# Substitutions in a nanobody designed against a halobacterial AIG2-like protein

The target was a gamma-glutamylcyclotransferase AIG2-like domain-containing protein from Halobacteria, possibly represented here by a single domain. The binder was a nanobody (VHH) of 116 residues.

Target sequence: MDVFVYGTLTEHTTAKAVLDEYEYRCSAELVGLHRIDGRYPTLGPGGTTAGRILETPDIESLDEYEGVDRGLYYRQSIPRADASDTVACYIGDPDAVNAPTDWPGDGSFQRRVERFCSQNDVVVRTT

Starting nanobody sequence: QLQLVESGGGLVQAGGSMRLSCAASGTIDLLLMGWHRQAPGKQRELVAKIFLKGTSYDDSVKGRFTISRDNTKNTVYLQMNSLKVEDTAVYYCAAKDLKAYEDPYWGQGTQVTVSS

The predicted pose of the binder on its target:
Amino acid sequence: MDVFVYGTLTEHTTAKAVLDEYEYRCSAELVGLHRIDGRYPTLGPGGTTAGRILETPDIESLDEYEGVDRGLYYRQSIPRADASDTVACYIGDPDAVNAPTDWPGDGSFQRRVERFCSQNDVVVRTT
Amino acid sequence: QLQLVESGGGLVQAGGSMRLSCAASGTIDLLLMGWHRQAPGKQRELVAKIFLKGTSYDDSVKGRFTISRDNTKNTVYLQMNSLKVEDTAVYYCAAKDLKAYEDPYWGQGTQVTVSS
């Protein structure tokens, strides 16, 4: 599975600690979301974020590291700009990661992120 | 601000056993926890580390030392068996939050002295 990473997982030492198997494929850009630093890195609506594509079969290890079961981060599927497939992206709940951002719309954090990404054509492209 | 306090060190005869404890002031379940040691005049070296499901040991202590943790007590342990004189060092507890751009947290250390 391909994952767009933009925080500490861009560093080999962190990826090695979390994952049994991984490879950095390329530099990439997430179009439509910008990086925000709370207690941990997350994303907010608008702008762009530079990052990397990380390939790994170990999605369960990533979900555990990102605290998905604790509601810290959610795994979002983002289309590629130049292909028909998607990449995974972990987006932290602003309240959970103490980030100064809010997502438009109603409902759960995950629903607001999904709607924003669809309505604003959020994509990942290689750079 | 996480604080780490080591305890359990002291004097022990070669071949003996000792258990070190590291009490953390906060939650440790998603932290990379480790034990390091520094003998006089030597560089600090990694002894053991624990992260999520995994543990790792320096070759010089494999089979003799066991790292473990109790997340409900925010405490990390180092069980040291079959101690040797060369295990004599100050032992330090360390914590690293892999999601944060922060340096590791360190305790003040506890002395372990192995006599022949």

The site brought together the target's Gly7 and Thr8, the helical residues Ala17 and Val18, a loop bearing Arg39 and Tyr40, and the helical residues Glu64, Tyr65, Glu66 and Arg70. In the starting design, the nanobody's CDR1 met Arg70, its CDR2 lay against Ala17, Val18, Glu64 and Tyr65, and its CDR3 reached Gly7, Thr8, Tyr40, Tyr65 and Leu72. Numbering is sequential along each chain and follows no antibody scheme.

All structures and binding effects described here were predicted by computation, and none was measured. Each variant was compared with its parent, meaning the best design at that point.

## K53D

The CDR2 substitution K53D left the modelled interface about as good as before. The binder's Lys53 had only grazed target Glu64, and aspartate made no lasting contact, which suggests that the position was too peripheral for its charge to matter. A salt bridge appeared between binder Lys99 and target Glu66 without a net benefit, and the starting design remained the parent.

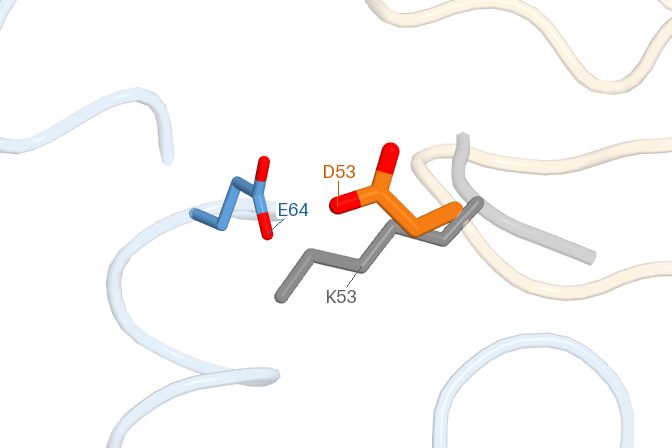
K53D beside target Glu64, with the old side chain in gray, the new one in orange and the target in blue. Here and below, any dashes link polar atoms that lie close in one sampled model; some don't hold up in repeat predictions, and the text doesn't count them.

## K99Q

K99Q, in CDR3, underperformed severely in silico and was discarded. The parent's Lys99 rested against target Tyr40, Tyr65 and Leu72 and hydrogen-bonded to the Tyr65 backbone. With glutamine, the nanobody could not be placed reliably. Lysine's long aliphatic stem and charged tip may have suited this aromatic surface better than a shorter, neutral amide did.

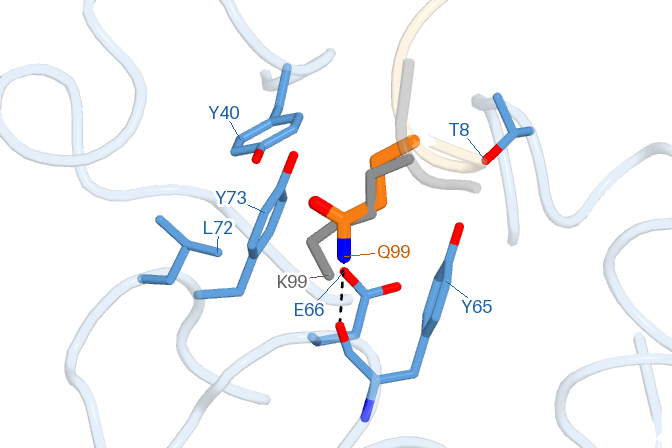
K99Q among target Thr8, Tyr40, Tyr65, Glu66, Leu72 and Tyr73.

## D97T

With D97T, also in CDR3, the modelled interface deteriorated sharply. The binder's Asp97 had both leaned on target Tyr40 and hydrogen-bonded to it, whereas the variant had no dependable binding geometry. Threonine can form hydrogen bonds, but its branched, uncharged side chain apparently could not stand in for a carboxylate. Aspartate was retained.

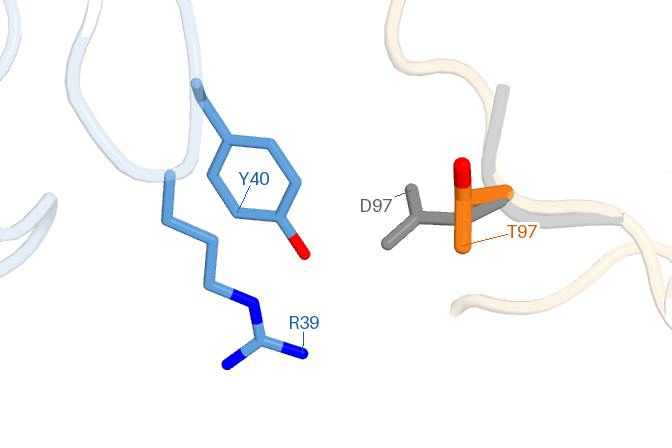
D97T, laid onto the parent's pose, with target Arg39 and Tyr40.

## G54K

The G54K variant outperformed the starting design in silico and became the parent. Gly54, in CDR2, had made no persistent contact, while lysine reached far enough to brush the target from Ala17 to Asp20. A positive charge near the acidic Asp20 was a plausible source of the gain. Binder Lys99 also formed its salt bridge with target Glu66, although that had brought no evident advantage in K53D.

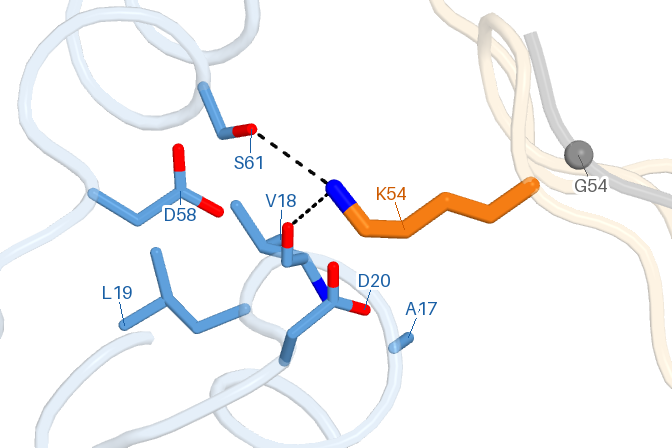
G54K near target Ala17, Val18, Leu19, Asp20, Asp58 and Ser61.

## Y101D

The modelled interface deteriorated with Y101D, which was not kept. In CDR3, Tyr101 had hydrogen-bonded to the backbone of target Gly7 and Thr8 and lain against Thr8. Aspartate held none of these contacts, probably because it was too short. The backbone hydrogen bond from binder Leu98 to target Tyr65 was lost as well, and a contact gained between binder Phe51 and target Ala17 did not compensate.

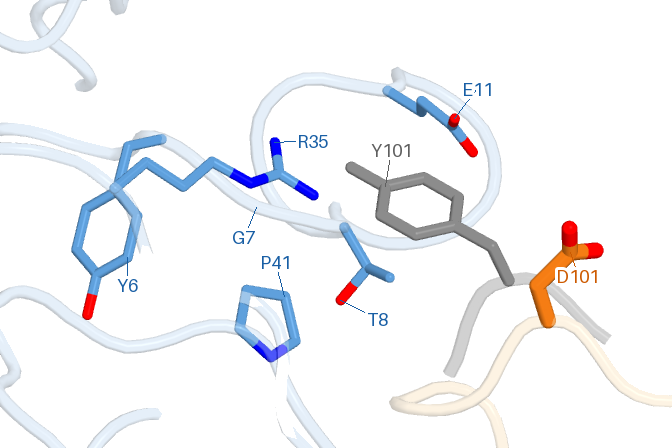
Y101D with target Tyr6, Gly7, Thr8, Glu11, Arg35 and Pro41.

## L30Y

L30Y, in CDR1, improved the modelled interface and was carried forward alongside G54K. Both leucine and tyrosine sat against target Arg70, and the gain came even though the binder's Asp29 lost its salt bridge to that arginine. An aromatic ring offers a broad, polarizable face to a guanidinium group, which may have made tyrosine the better partner, but the contacts alone did not establish this.

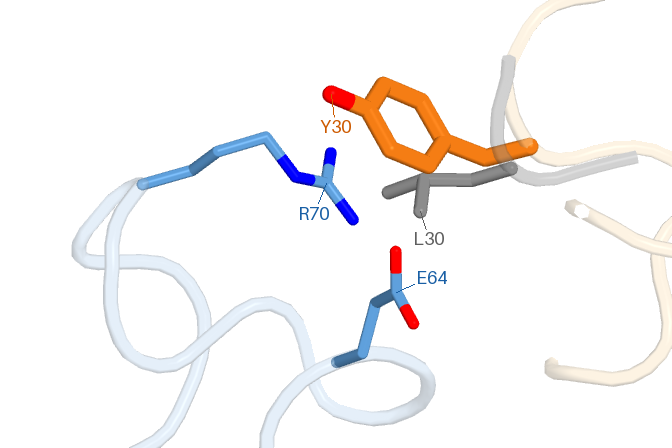
L30Y beside target Glu64 and Arg70.

## D97Y

D97Y underperformed by a wide margin in silico, leaving the parent unchanged. In this parent, Asp97 formed a salt bridge with target Arg39 in addition to its hydrogen bond and close contact with Tyr40. No trustworthy arrangement of the complex emerged with tyrosine. As with threonine, removal of the carboxylate was a likely cause, perhaps compounded here by bulk.

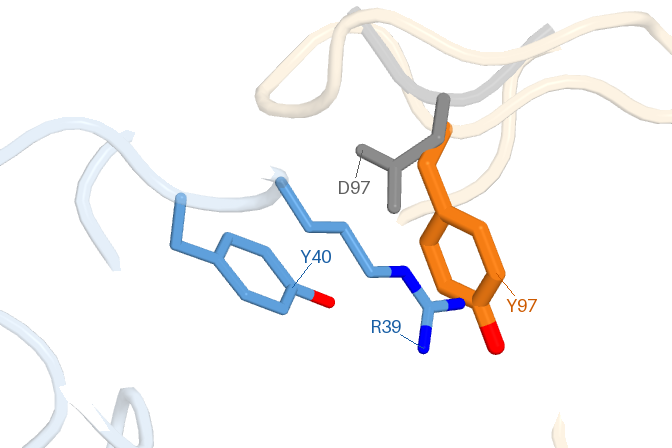
D97Y next to target Arg39 and Tyr40.

## K54D

Reversing a charge through K54D caused the modelled interface to deteriorate. The parent's Lys54 by now formed a salt bridge with target Asp20, and the substitution put a negative charge close to that same residue. Exchanging attraction for repulsion offered a straightforward interpretation, and lysine was retained.

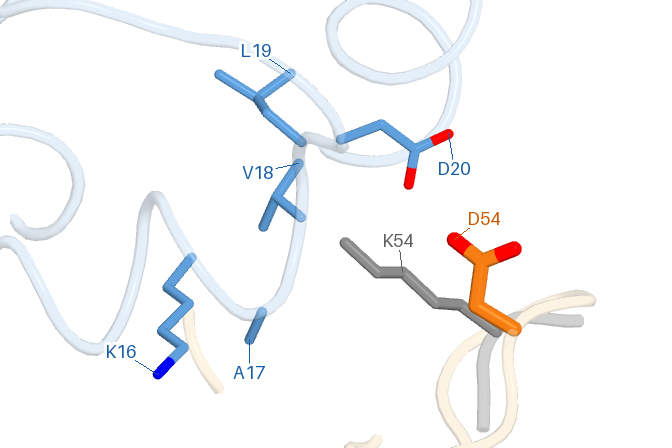
K54D alongside target Lys16, Ala17, Val18, Leu19 and Asp20.

## A100P

A large deterioration of the modelled interface followed A100P, and the variant was set aside. The binder's Ala100 had nestled against target Tyr40, but with proline the position of the nanobody became uncertain. Proline restricts the backbone and removes an amide hydrogen, so it may have distorted a stretch of CDR3 in which the neighbouring residues also engaged the target.

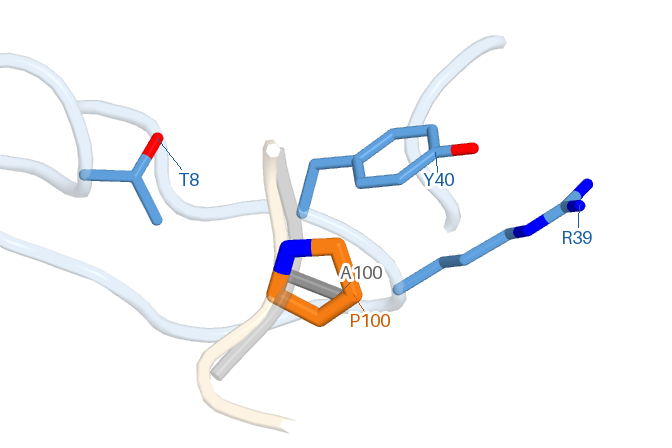
A100P with target Thr8, Arg39 and Tyr40.

## K99F

The K99F variant greatly underperformed its parent in silico and was dropped. Phenylalanine preserved the lysine's contacts with target Tyr40, Tyr65, Leu72 and Tyr73, but it could only touch Glu66 where lysine had formed a salt bridge. Binder Ala100 also lost contact with target Tyr40.

Together with K99Q, this suggested a need for both a slender hydrocarbon chain and a positive tip. The salt bridge alone was an unlikely explanation, since the starting design lacked it and still far outperformed the glutamine variant in silico.

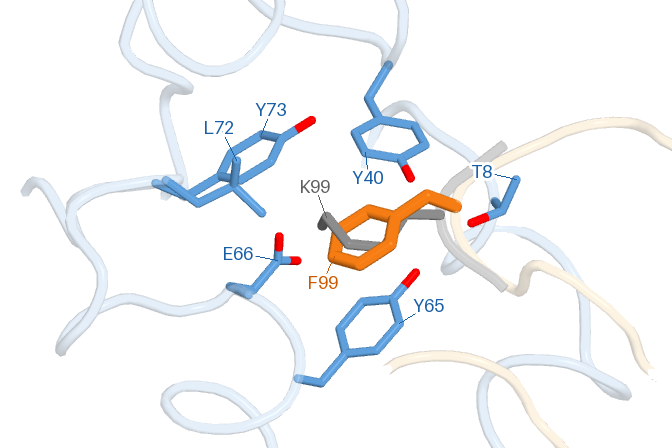
K99F among target Thr8, Tyr40, Tyr65, Glu66, Leu72 and Tyr73.

## L98H

With L98H the modelled interface deteriorated severely, so leucine stayed. Histidine maintained this CDR3 position's backbone hydrogen bonds to target Thr8 and Tyr65, and it also lay against Tyr65. The losses appeared further along the loop, where binder Tyr101 no longer hydrogen-bonded to the backbone of target Gly7 and Thr8. Accommodating a rigid, polar ring may have shifted CDR3, illustrating how a substitution can preserve its own contacts while disturbing others.

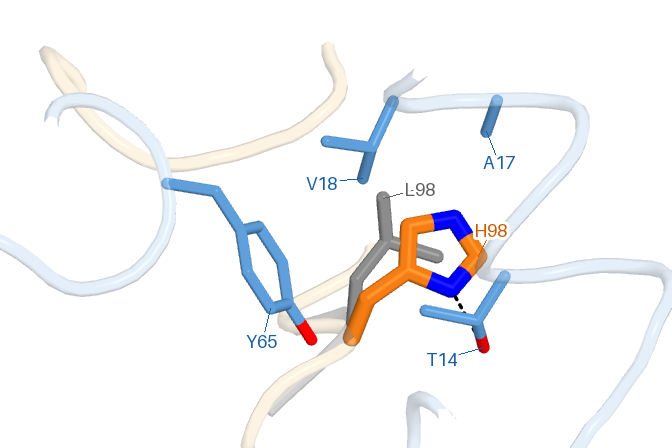
L98H near target Thr14, Ala17, Val18 and Tyr65.

## F51L

F51L, in CDR2, performed on a par with the parent in silico and was not adopted. Leucine kept the phenylalanine's contacts with target Val18 and Tyr65 and added Ala17. Elsewhere, binder Tyr30 gained a hydrogen bond to target Arg70, and binder Leu52 and Leu98 settled against target Tyr65. Against this, Leu98 lost its backbone hydrogen bond to Tyr65, and binder Lys99 lost its salt bridge with target Glu66. These changes appeared to cancel, implying that position 51 did not strictly require a ring.

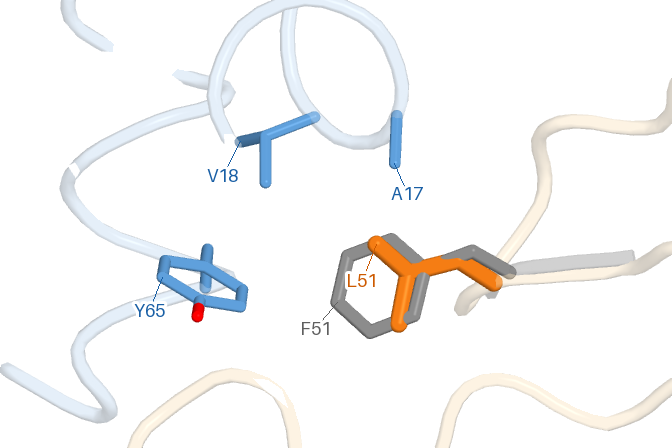
F51L beside target Ala17, Val18 and Tyr65.

## K54Y

K54Y underperformed in silico, and the parent stood. The salt bridge from binder Lys54 to target Asp20 disappeared, leaving tyrosine with only a glancing contact at target Ser61. Since glycine, aspartate and tyrosine had all fared worse than lysine, positive charge seemed to matter more here than size.

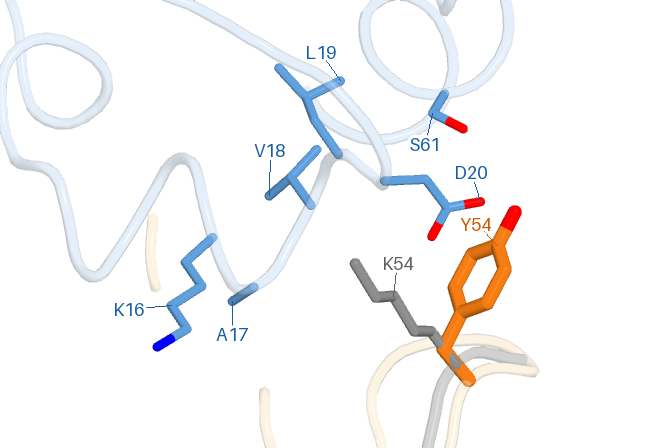
K54Y with target Lys16, Ala17, Val18, Leu19, Asp20 and Ser61.

## E102S

The modelled interface neither improved nor deteriorated appreciably with E102S, which was not carried forward. Glu102, in CDR3, had formed a salt bridge with target Arg39, whereas serine had no stable partner. The contacts did not explain why this loss cost so little, although salt bridges often return little more than the cost of removing water from their charges.

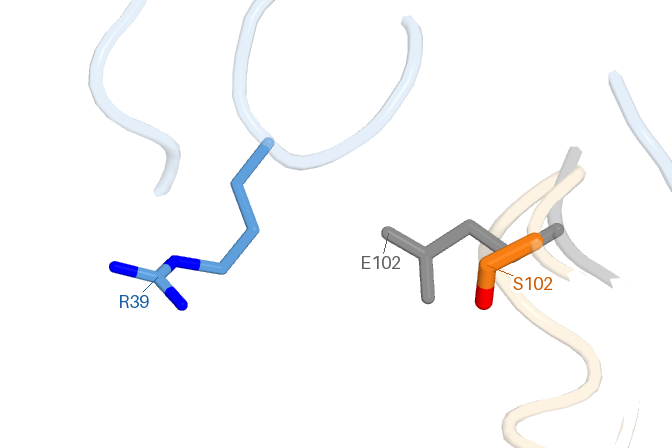
E102S next to target Arg39.

## F51Y

The F51Y variant outperformed the parent in silico and replaced it, keeping L30Y and G54K. The binder's Phe51 had touched target Val18 and Tyr65, while tyrosine retained only Val18, and binder Lys99 lost contact with target Leu72. No hydrogen bond from the new hydroxyl to the target was evident, so the contacts left this gain unexplained.

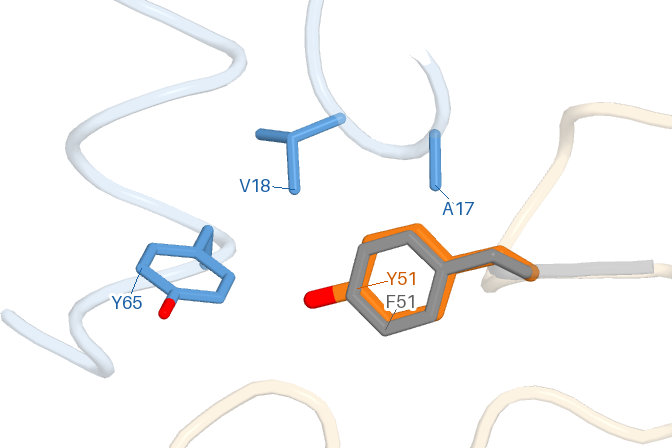
F51Y beside target Ala17, Val18 and Tyr65.

## D97L

D97L made the modelled interface deteriorate steeply and was rejected. Leucine resembles aspartate in shape and still lay against target Tyr40, but it could not supply the hydrogen bond. Binder Leu98 also lost its backbone hydrogen bond to target Thr8 and its contact with Ala17. New contacts from binder Tyr51, Lys99 and Ala100 to target Tyr65, Glu66 and Arg39, respectively, did not make up the deficit. Filling the space at position 97 thus seemed insufficient without the polar interaction.

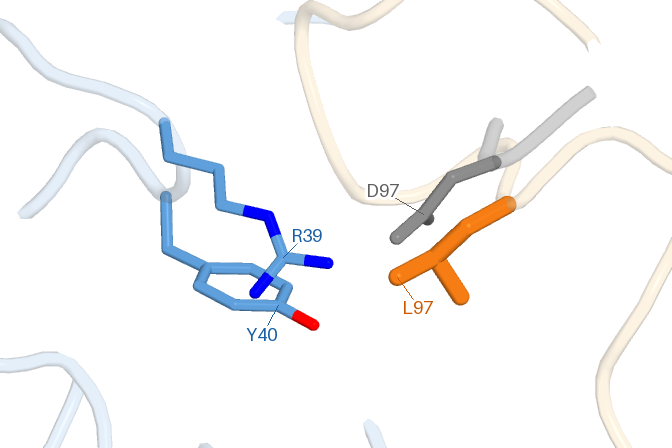
D97L near target Arg39 and Tyr40.

## D97A

Shortening the same side chain through D97A gave a variant that underperformed heavily in silico and was not kept. Alanine lost both the hydrogen bond and the contact with target Tyr40. Binder Leu98 parted from target Ala17, although binder Tyr51 gained contact with target Tyr65. Because alanine is unlikely to crowd its neighbours, the missing carboxylate was the simplest explanation common to all the substitutions at this position.

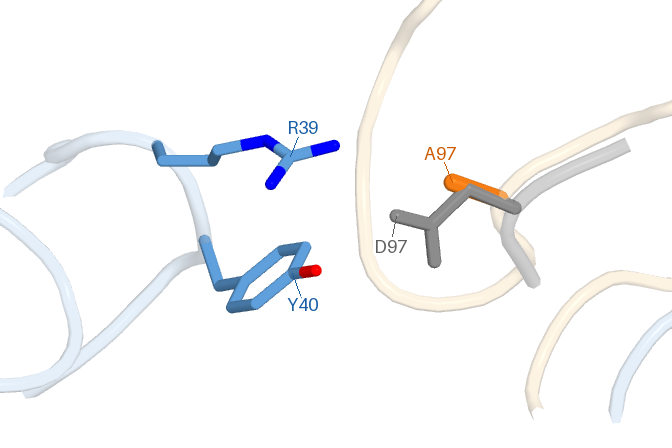
D97A with target Arg39 and Tyr40.

## L30Y, F51Y and G54K together

The best design overall carried L30Y, F51Y and G54K. It far outperformed the starting nanobody in silico, although its interface was predicted with only moderate confidence.

Final nanobody sequence: QLQLVESGGGLVQAGGSMRLSCAASGTIDYLLMGWHRQAPGKQRELVAKIYLKKTSYDDSVKGRFTISRDNTKNTVYLQMNSLKVEDTAVYYCAAKDLKAYEDPYWGQGTQVTVSS

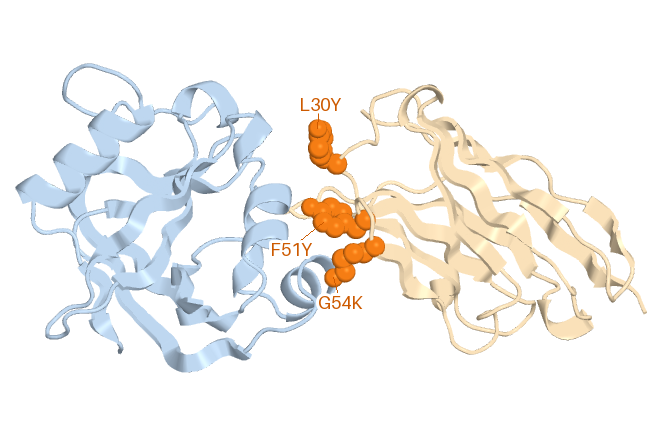
The whole final complex, with the target in pale blue, the binder in pale orange and the side chains changed by L30Y, F51Y and G54K as orange spheres.

The predictions favored an intact CDR3 from Asp97 to Tyr101 as the core of the interface. Position 97 called for a compact carboxylate hydrogen-bonded to target Tyr40. Leucine suited position 98, lying against target Ala17 and Tyr65 while making backbone hydrogen bonds to Thr8 and Tyr65. At 99, a long, cationic side chain ran among target Tyr40, Tyr65 and Tyr73 and paired with Glu66. Alanine at 100 fitted against target Tyr40, and tyrosine at 101 reached the backbone of target Gly7 and Thr8.

Around this core, the models preferred tyrosine at binder position 30 against target Arg70, tyrosine at 51 against Val18, and lysine at 54, which paired with Asp20 and hydrogen-bonded to the Val18 backbone. Binder Leu52 touched target Glu64 but was never varied, while positions 53 and 102 each tolerated the one substitution tried. The predictions disfavored removing the charge at 97 or 99, histidine at 98, proline at 100, aspartate at 101, and an acidic or aromatic replacement for the lysine facing target Asp20.